# A helical minibinder on an MmcQ/YjbR family protein

The surface covered by this binder ran across several strands of its target, an MmcQ/YjbR family DNA-binding protein, and onto the surrounding loops and helices. It mixed exposed hydrophobic side chains with lysines and arginines.

Target sequence: MTPRTFEARCLRLPAVTKVVQWEGTSVFKVGGKMFALGGGFAGRSGGYMFKVSNMAYAMLIEHGLARPAPYLARAKWVQLVSNNALSDADLTTYLTQAHALIAAKLPRKTRNALGLDAPDANRHHDHRVQRASRSRRH

Starting binder, 76 residues: PPVDIKRAAADLMFMLLILSLREQDIAAAEAQGLGDDDEDVRLFRELAADLRPTIRRFVASFTPDELRRILEEMAQ

Here is the predicted structure of the unmutated complex.
């Protein structure tokens, strides 16, 4: 995936911001938390870096498509072996999932302010959400 | 074999970048009302605390002349 396409596929996701770090690395965030990055000094050791599930972490590494992300492996980040290790379609799916994983960890108030829905346990027990939905009927 | 100054400079800058990004995520979480009871805040604090001595050991592995050349390379 080209750097231009990588940026476009991240930025089209809801509530995404881009920050360029002092050495040219592009970092994509939701609610101020990073979910994907590439370019600059990050890009010299391999391809794009992004947040994954525990299952995707094991699968991508086992198939030789990614490595544990340097200094981020315990947080379940991977680095692709190259920017072209995945098809554009597959990488787009992983970027969508990376965004969802980080967004789900945001506090409910932050998610509501950003217009995001998270599949978290508090959603099922929050009668305030039901009252807010009632006020938005009109 | 001689030290690859450009590679060492890039490695040091990358470690500093990741340290900064972890601290930025912690700051965002704290601004959102998360603290030490949040598992991800604790994890990123631990990862930052582990990375600092890694940076120190990396820097300490170079001679003074090598380190001067690495720092000059980073300042470009």
């Amino acid at each position: 995936m080209t750097p231009r396409t990588f940026e476009a596929r991240c930025l089209r996701l809801p509530a995404v911001t881009k920050v360029v770090q002092w050495e040219g690395t592009s970092v994509f965030k939701v609610g101020g938390k990073m979910f994907a990055l590439g370019g600059g000094f990050a890009g010299r050791s391999g391809g794009y870096m992004f947040k994954v599930s525990n299952m995707a972490y094991a699968m991508l590494i086992e198939h030789g498509l990614a490595r544990p992300a340097p200094y981020l492996a315990r947080a379940k980040w991977v680095q692709l072996v190259s920017n072209n290790a995945l098809s554009d379609a597959d990488l787009t799916t992983y970027l969508t999932q990376a965004h969802a994983l980080i967004a789900a960890k945001l506090p409910r108030k932050t998610r509501n302010a950003l217009g995001l829905d998270a599949p978290d346990a508090n959603r099922h027990h929050d009668h305030r959400v039901q009252r807010a939905s009632r006020s938005r009927r009109h | 074999p001689p030290v690859d100054i450009k590679r060492a400079a890039a490695d040091l800058m990358f470690m500093l970048l990741i340290l900064s990004l972890r601290e930025q995520d912690i700051a965002a979480a704290e601004a959102q009302g998360l603290g030490d009871d949040d598992e991800d805040v604790r994890l990123f604090r631990e990862l930052a605390a582990d990375l600092r001595p890694t940076i120190r050991r990396f820097v300490a592995s170079f001679t003074p002349d090598e380190l001067r050349r690495i720092l000059e390379e980073m300042a470009q």

All structures and binding outcomes here were computed, and none was measured in an experiment.

The binder's first helix stretched from the target's F41, past W22, Y71 and M34, to G32. Its second helix faced the target's R74, A75 and K105. In each trial, a script made substitutions in the best design so far, and the variant was compared with that design. Substitutions always refer to the binder.

## Helix 1 along the strands and the F41 loop

In trial 1, A10M+L17V underperformed the starting design in silico. Methionine at binder position 10 kept the target's F41 but lost R44. The binder's L17 had lain across the target's Q21, E23 and T25, whereas the shorter valine reached only Q21. Either loss could have contributed.

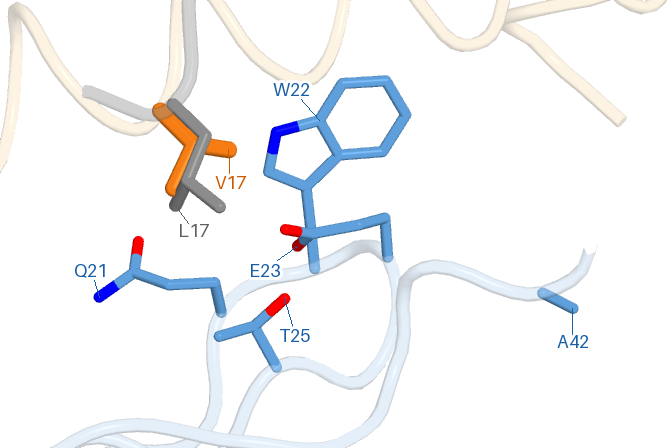
L17V near the target's Q21, E23 and T25, with the old side chain gray, the new one orange and target residues blue. In every panel, a dashed line is a polar contact in that particular model; the description keeps to bonds found in a majority of the models.

Predicted affinity fell steeply with L21F+L34M in trial 2, and the binder could not be placed reliably. Its L21 had nestled against the target's Q21, V27 and M34, and its L34 against P107. A rigid phenyl ring may have been too large for the first site, although the methionine could also have mattered.

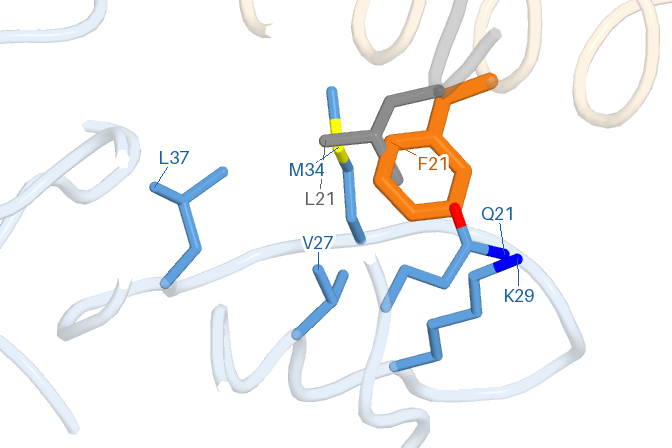
L21F among the target's Q21, V27, K29, M34 and L37.

Trial 3, A10Y+L16D, was strongly disfavored by the calculation and gave no dependable pose. Tyrosine added bulk where a small alanine had met the target's F41 and R44. Aspartate replaced a leucine resting on the target's W22, and a carboxylate is generally a poor partner for a tryptophan's ring face.

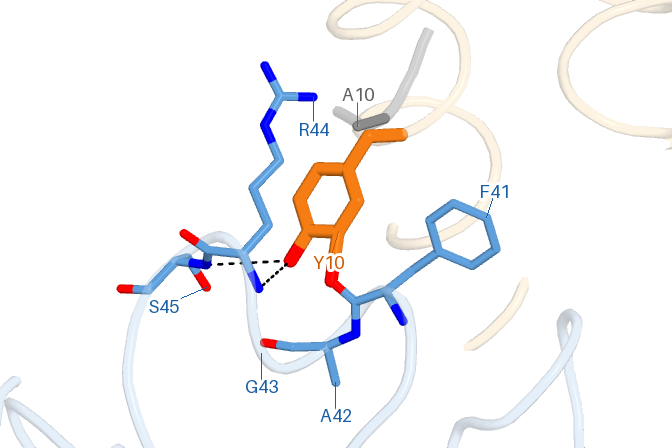
A10Y beside the target's F41, A42 and R44.

With M13A+F14Y in trial 4, computed binding went up. Alanine gave up the methionine's contacts with the target's W22 and E23 but kept F41, while the binder's A10 lost R44. Tyrosine retained the phenylalanine's contacts with the target's A42, P70 and Y71, added M49, and hydrogen-bonded to the P70 backbone. That bond was a plausible benefit, though neither substitution was tested alone. Both were carried forward.

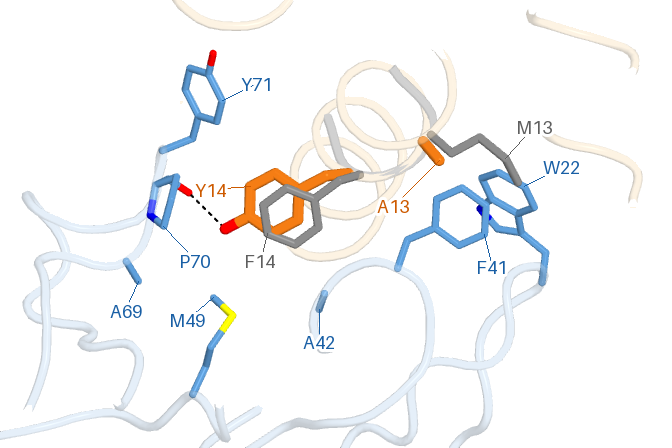
F14Y and M13A with the target's W22, F41, M49, P70 and Y71.

## The R74 edge and the M34 patch

L34I+E46Y, in trial 5, was predicted to destabilize the complex. Isoleucine touched the target's P107 just as leucine had. The binder's E46, however, had formed a salt bridge with the target's R74, which tyrosine only grazed. Losing that charge pair seemed the likelier cause.

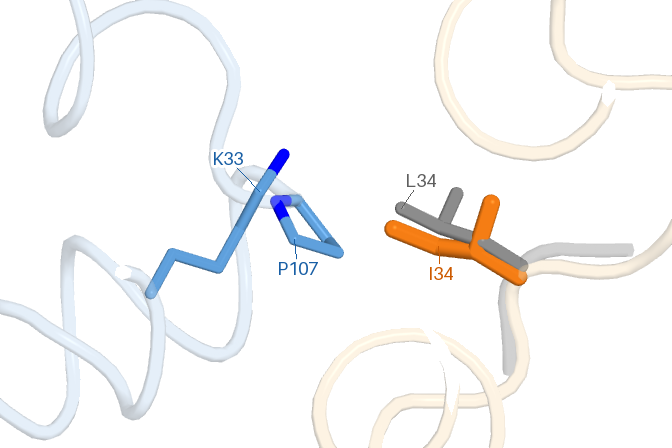
L34I next to the target's K33 and P107.

In trial 6, L21D+M74E sent predicted affinity sharply down. The pose shifted, and the aspartate paired with the target's K33, still touching M34 but leaving Q21 and V27. Glutamate at position 74, in the binder's third helix, lost the methionine's contact with the target's W22. New salt bridges apparently could not repay the lost hydrophobic contact.

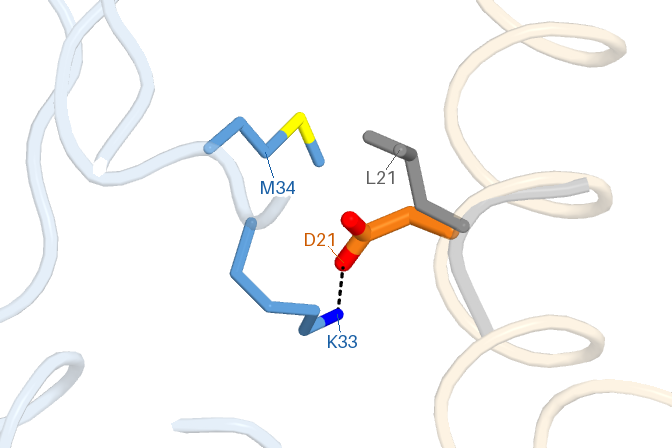
L21D by the target's K33 and M34, with the old binder laid onto the new pose.

## The P70 loop, W22 and the backbone near G32

The calculation heavily disfavored Y14V+L16N in trial 7, leaving the binder's placement uncertain. Valine removed the ring and hydroxyl that had engaged the target's P70 loop. Asparagine put a polar amide where leucine had lightly brushed the target's W22. As in trial 3, making binder position 16 polar coincided with an unreliable pose.

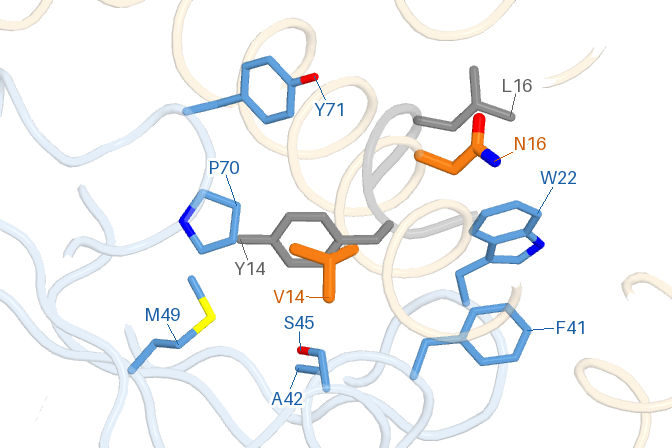
Y14V and L16N with the target's W22, M49, P70 and Y71.

Trial 8, D25N+R45K, left computed binding essentially unchanged and was not kept. Like aspartate, asparagine lay against the target's K33 and hydrogen-bonded to the M34 backbone, and it also packed against M34. This suggested that binder position 25 did not need a charge. Neither side chain at binder position 45 made lasting target contact.

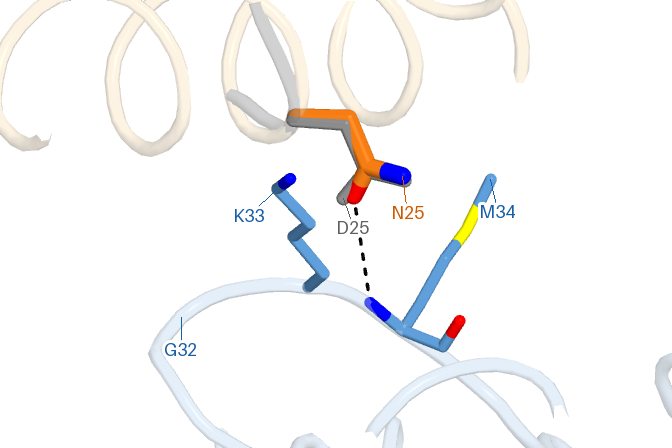
D25N beside the target's G32, K33 and M34.

Y14M+L17R underperformed by a wide margin in trial 9, with no trustworthy pose. Methionine could not reproduce the tyrosine's hydrogen bond to the target's P70. Arginine brought a long, charged side chain to where leucine had fitted against the target's Q21, E23 and T25, and may have been hard to accommodate.

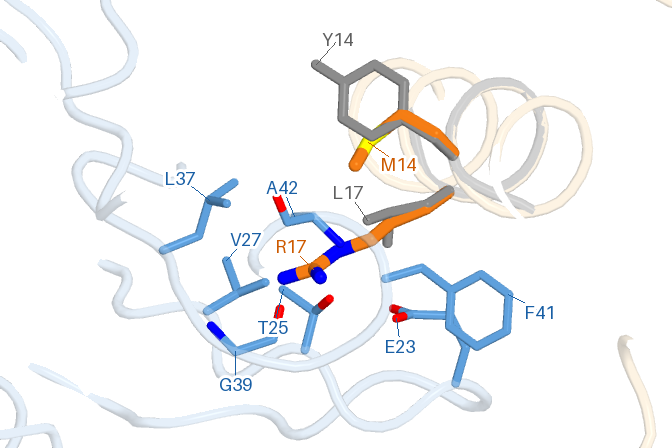
Y14M and L17R near the target's E23, T25, V27 and F41, with the variant laid onto the earlier design's pose.

For A28L+L43F in trial 10, computed binding dropped a long way. Leucine still touched the target's G32, but the binder's D25 and Q32 lost their hydrogen bonds to the target backbone at M34 and G31. Phenylalanine kept the target's R74 and lost A75. The added bulk may have pried this end apart, outweighing new contacts with the target's W22 and R44.

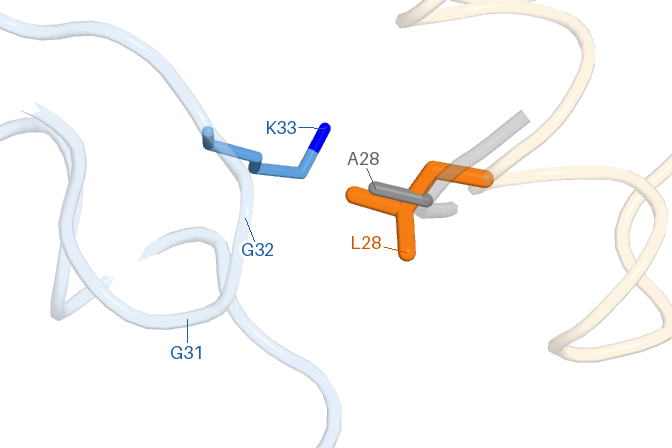
A28L against the target's G31, G32 and K33.

## From L72 and R44 to the central strands

In trial 11, R22D+M74I was predicted to stabilize the complex. Arginine had rested on the target's L72, whereas aspartate only skimmed L72 and M34. Isoleucine traded the methionine's contact with the target's W22 for a faint one with E23. Elsewhere, the binder's D11 gained a salt bridge to the target's R44 and its Y14 also reached R44, though its R7 came near that like charge and contacts with the target's F41, A42 and E23 were lost.

The local contacts did not explain the gain, but a more negative binder might suit this basic surface. Both substitutions joined the best design so far.

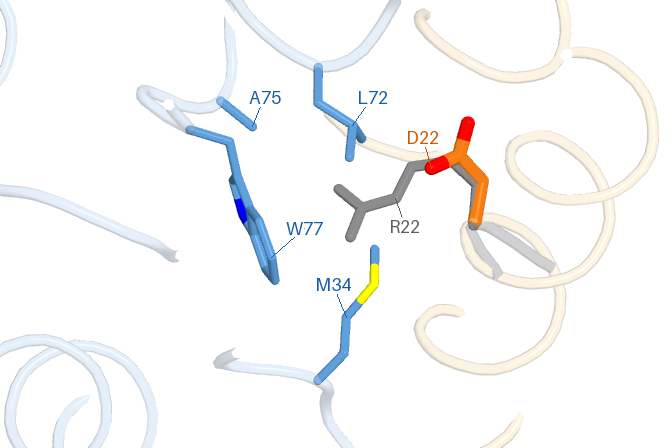
R22D near the target's M34, L72, A75 and W77.

Predicted affinity plunged with L21K+D25G in trial 12, and no reliable pose emerged. Lysine put a charge where leucine had by then been contacting the target's Q21, V27, M34 and L37. Glycine removed the side chain beside the target's K33 and M34, and may also have loosened the helix.

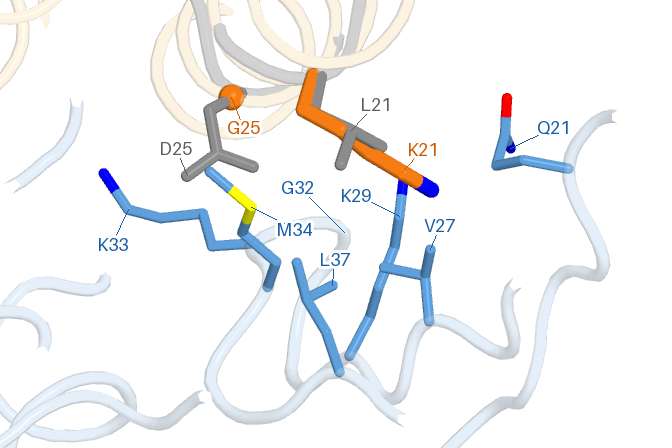
L21K and D25G with the target's V27, K33, M34 and L37, the variant laid onto the earlier design's pose.

## The P70 to L72 loop and its neighbors

Trial 13, Y14V+D25Y, performed about as well in silico as the best design so far, which stayed in place. Valine touched the target's F41 and P70, giving up R44, M49, Y71 and the hydrogen bond. Tyrosine at binder position 25 kept only the target's K33. Renewed contacts with the target's F41 and E23 may have compensated. This tolerance of Y14V cast suspicion on L16N in trial 7, although the designs differed elsewhere too.

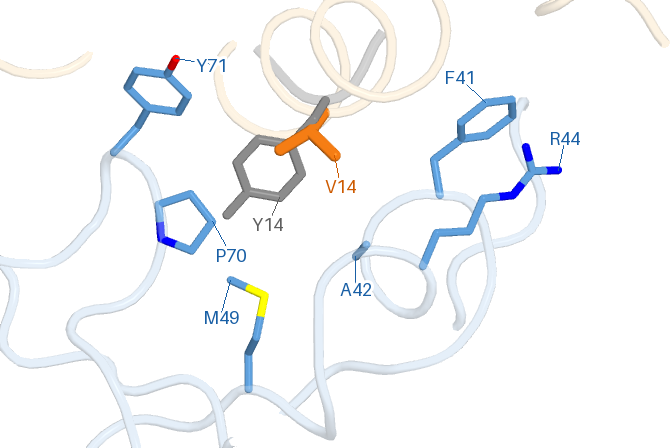
Y14V among the target's F41, R44, M49, P70 and Y71.

The calculation was indifferent to A13S+Y14F in trial 14, and the pair was not adopted. Serine hydrogen-bonded to the target's E23, where alanine had only brushed W22 and A42. Phenylalanine lost the bond to the target's P70 but kept the ring's other contacts and added F41. The tyrosine hydroxyl thus looked dispensable, at least alongside this serine.

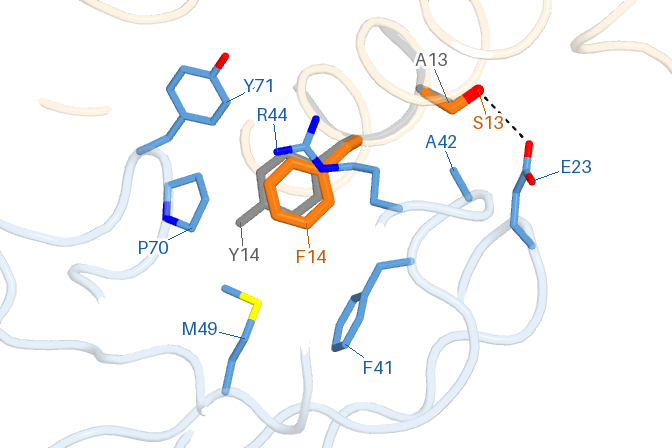
Y14F and A13S with the target's E23, F41, M49, P70 and Y71.

Computed binding held steady for I18V+L51M in trial 15, so the best design so far remained. Valine kept isoleucine's contact with the target's L72, and methionine kept leucine's with Y71, as might be expected of mild hydrophobic swaps. The binder's contacts with the target's R44, including the salt bridge, gave way to ones with F41, A42 and E23.

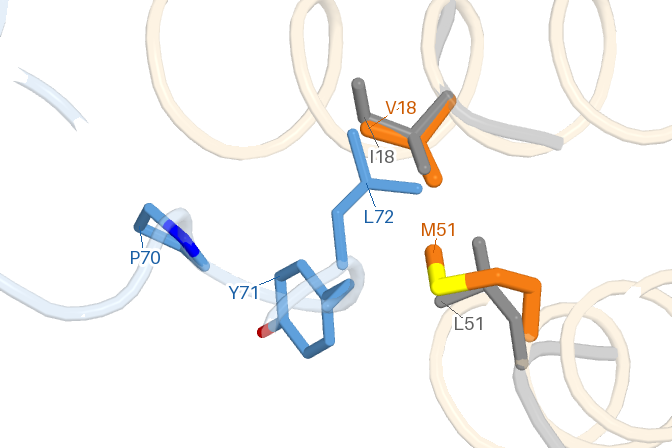
I18V and L51M beside the target's P70, Y71 and L72.

## Around K29, M34 and L37

Q24K+A28I, in trial 16, was predicted to destabilize the complex severely. Glutamine had hydrogen-bonded to the target's Q21 and K29, while lysine lost those bonds and set a like charge near K29. Isoleucine lost alanine's contact with the target's G32, and the binder's D25 lost its backbone partner, as it had in trial 10. Repulsion and crowding were both plausible causes.

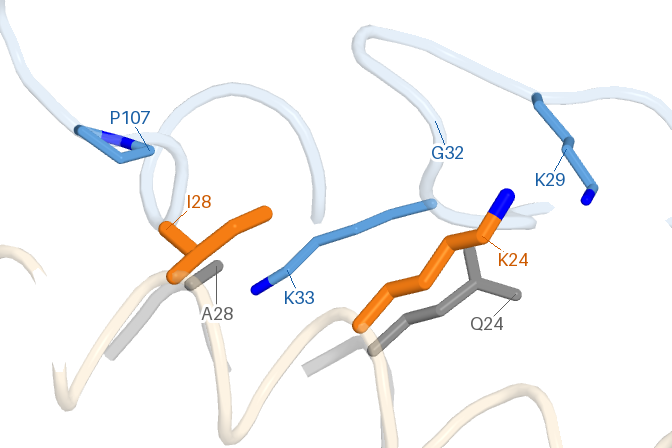
Q24K and A28I near the target's K29, G32 and K33, with the old binder laid onto the new pose.

In trial 17, I18W+F44V fared far worse in the calculation. Tryptophan extended beyond the target's L72 to L37, M49 and Y71, but the binder's L21 lost L37 and its Y14 lost the bond to P70. Valine no longer reached the target's M34 and A75 as phenylalanine had. The big ring may have displaced its neighbors while the small valine left a gap.

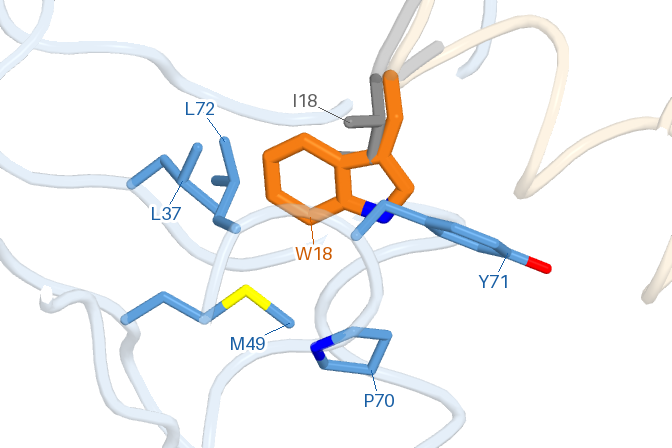
I18W among the target's L37, M49, P70, Y71 and L72.

With L21I+D50P in trial 18, predicted affinity fell markedly. Isoleucine, which branches closer to the backbone than leucine, kept the target's V27 and M34 but lost Q21 and L37. Proline removed a slight contact with the target's R74 and may have distorted the binder's second helix, so leucine's shape was only one possible explanation.

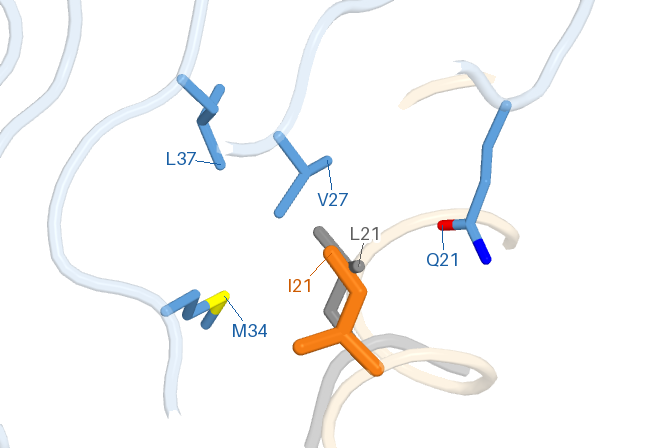
L21I with the target's Q21, V27, M34 and L37.

## The whole interface

The best design overall came from trial 11 and carried M13A+F14Y+R22D+M74I. It far outperformed the starting design in silico, and its interface was predicted with confidence.

Final binder: PPVDIKRAAADLAYMLLILSLDEQDIAAAEAQGLGDDDEDVRLFRELAADLRPTIRRFVASFTPDELRRILEEIAQ

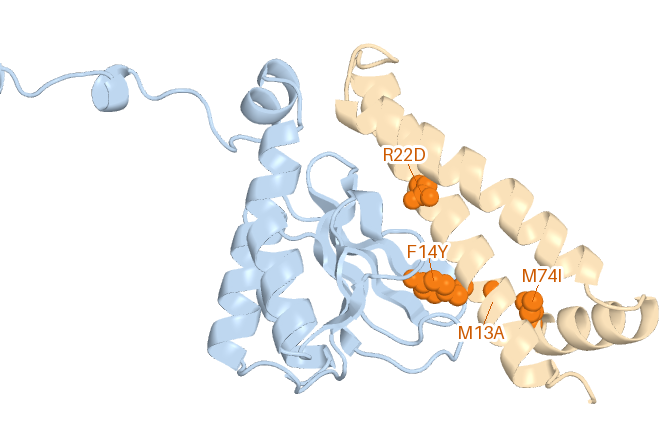
The final complex, with the target pale blue, the binder pale orange and side chains that differ from the start shown as orange spheres.

Because substitutions came in pairs, the preferences at single positions remained inferences. The predictions favored a hydrophobic center, with binder L21 on the target's V27, M34 and L37, L16 by W22, L17 by Q21 and T25, and F44 on M34 and A75. Every variant that replaced L21 or made position 16 polar did much worse. Along the target's P70 to L72 loop, binder position 14 accepted tyrosine, phenylalanine and, in one setting, valine, while positions 18 and 51 tolerated medium-sized hydrophobic residues.

Around that center, the predictions favored a small alanine at binder position 28 against the target's G32, a hydrogen-bonding glutamine at 24, and acidic residues such as D40 and E46 opposite the target's K33, K105 and R74. Binder position 25 was more forgiving, accepting asparagine or tyrosine. The changes to avoid, by these calculations, were charge at binder position 21, lysine facing the target's K29, extra bulk at binder positions 18 and 28, and glycine or proline within the contacting helices.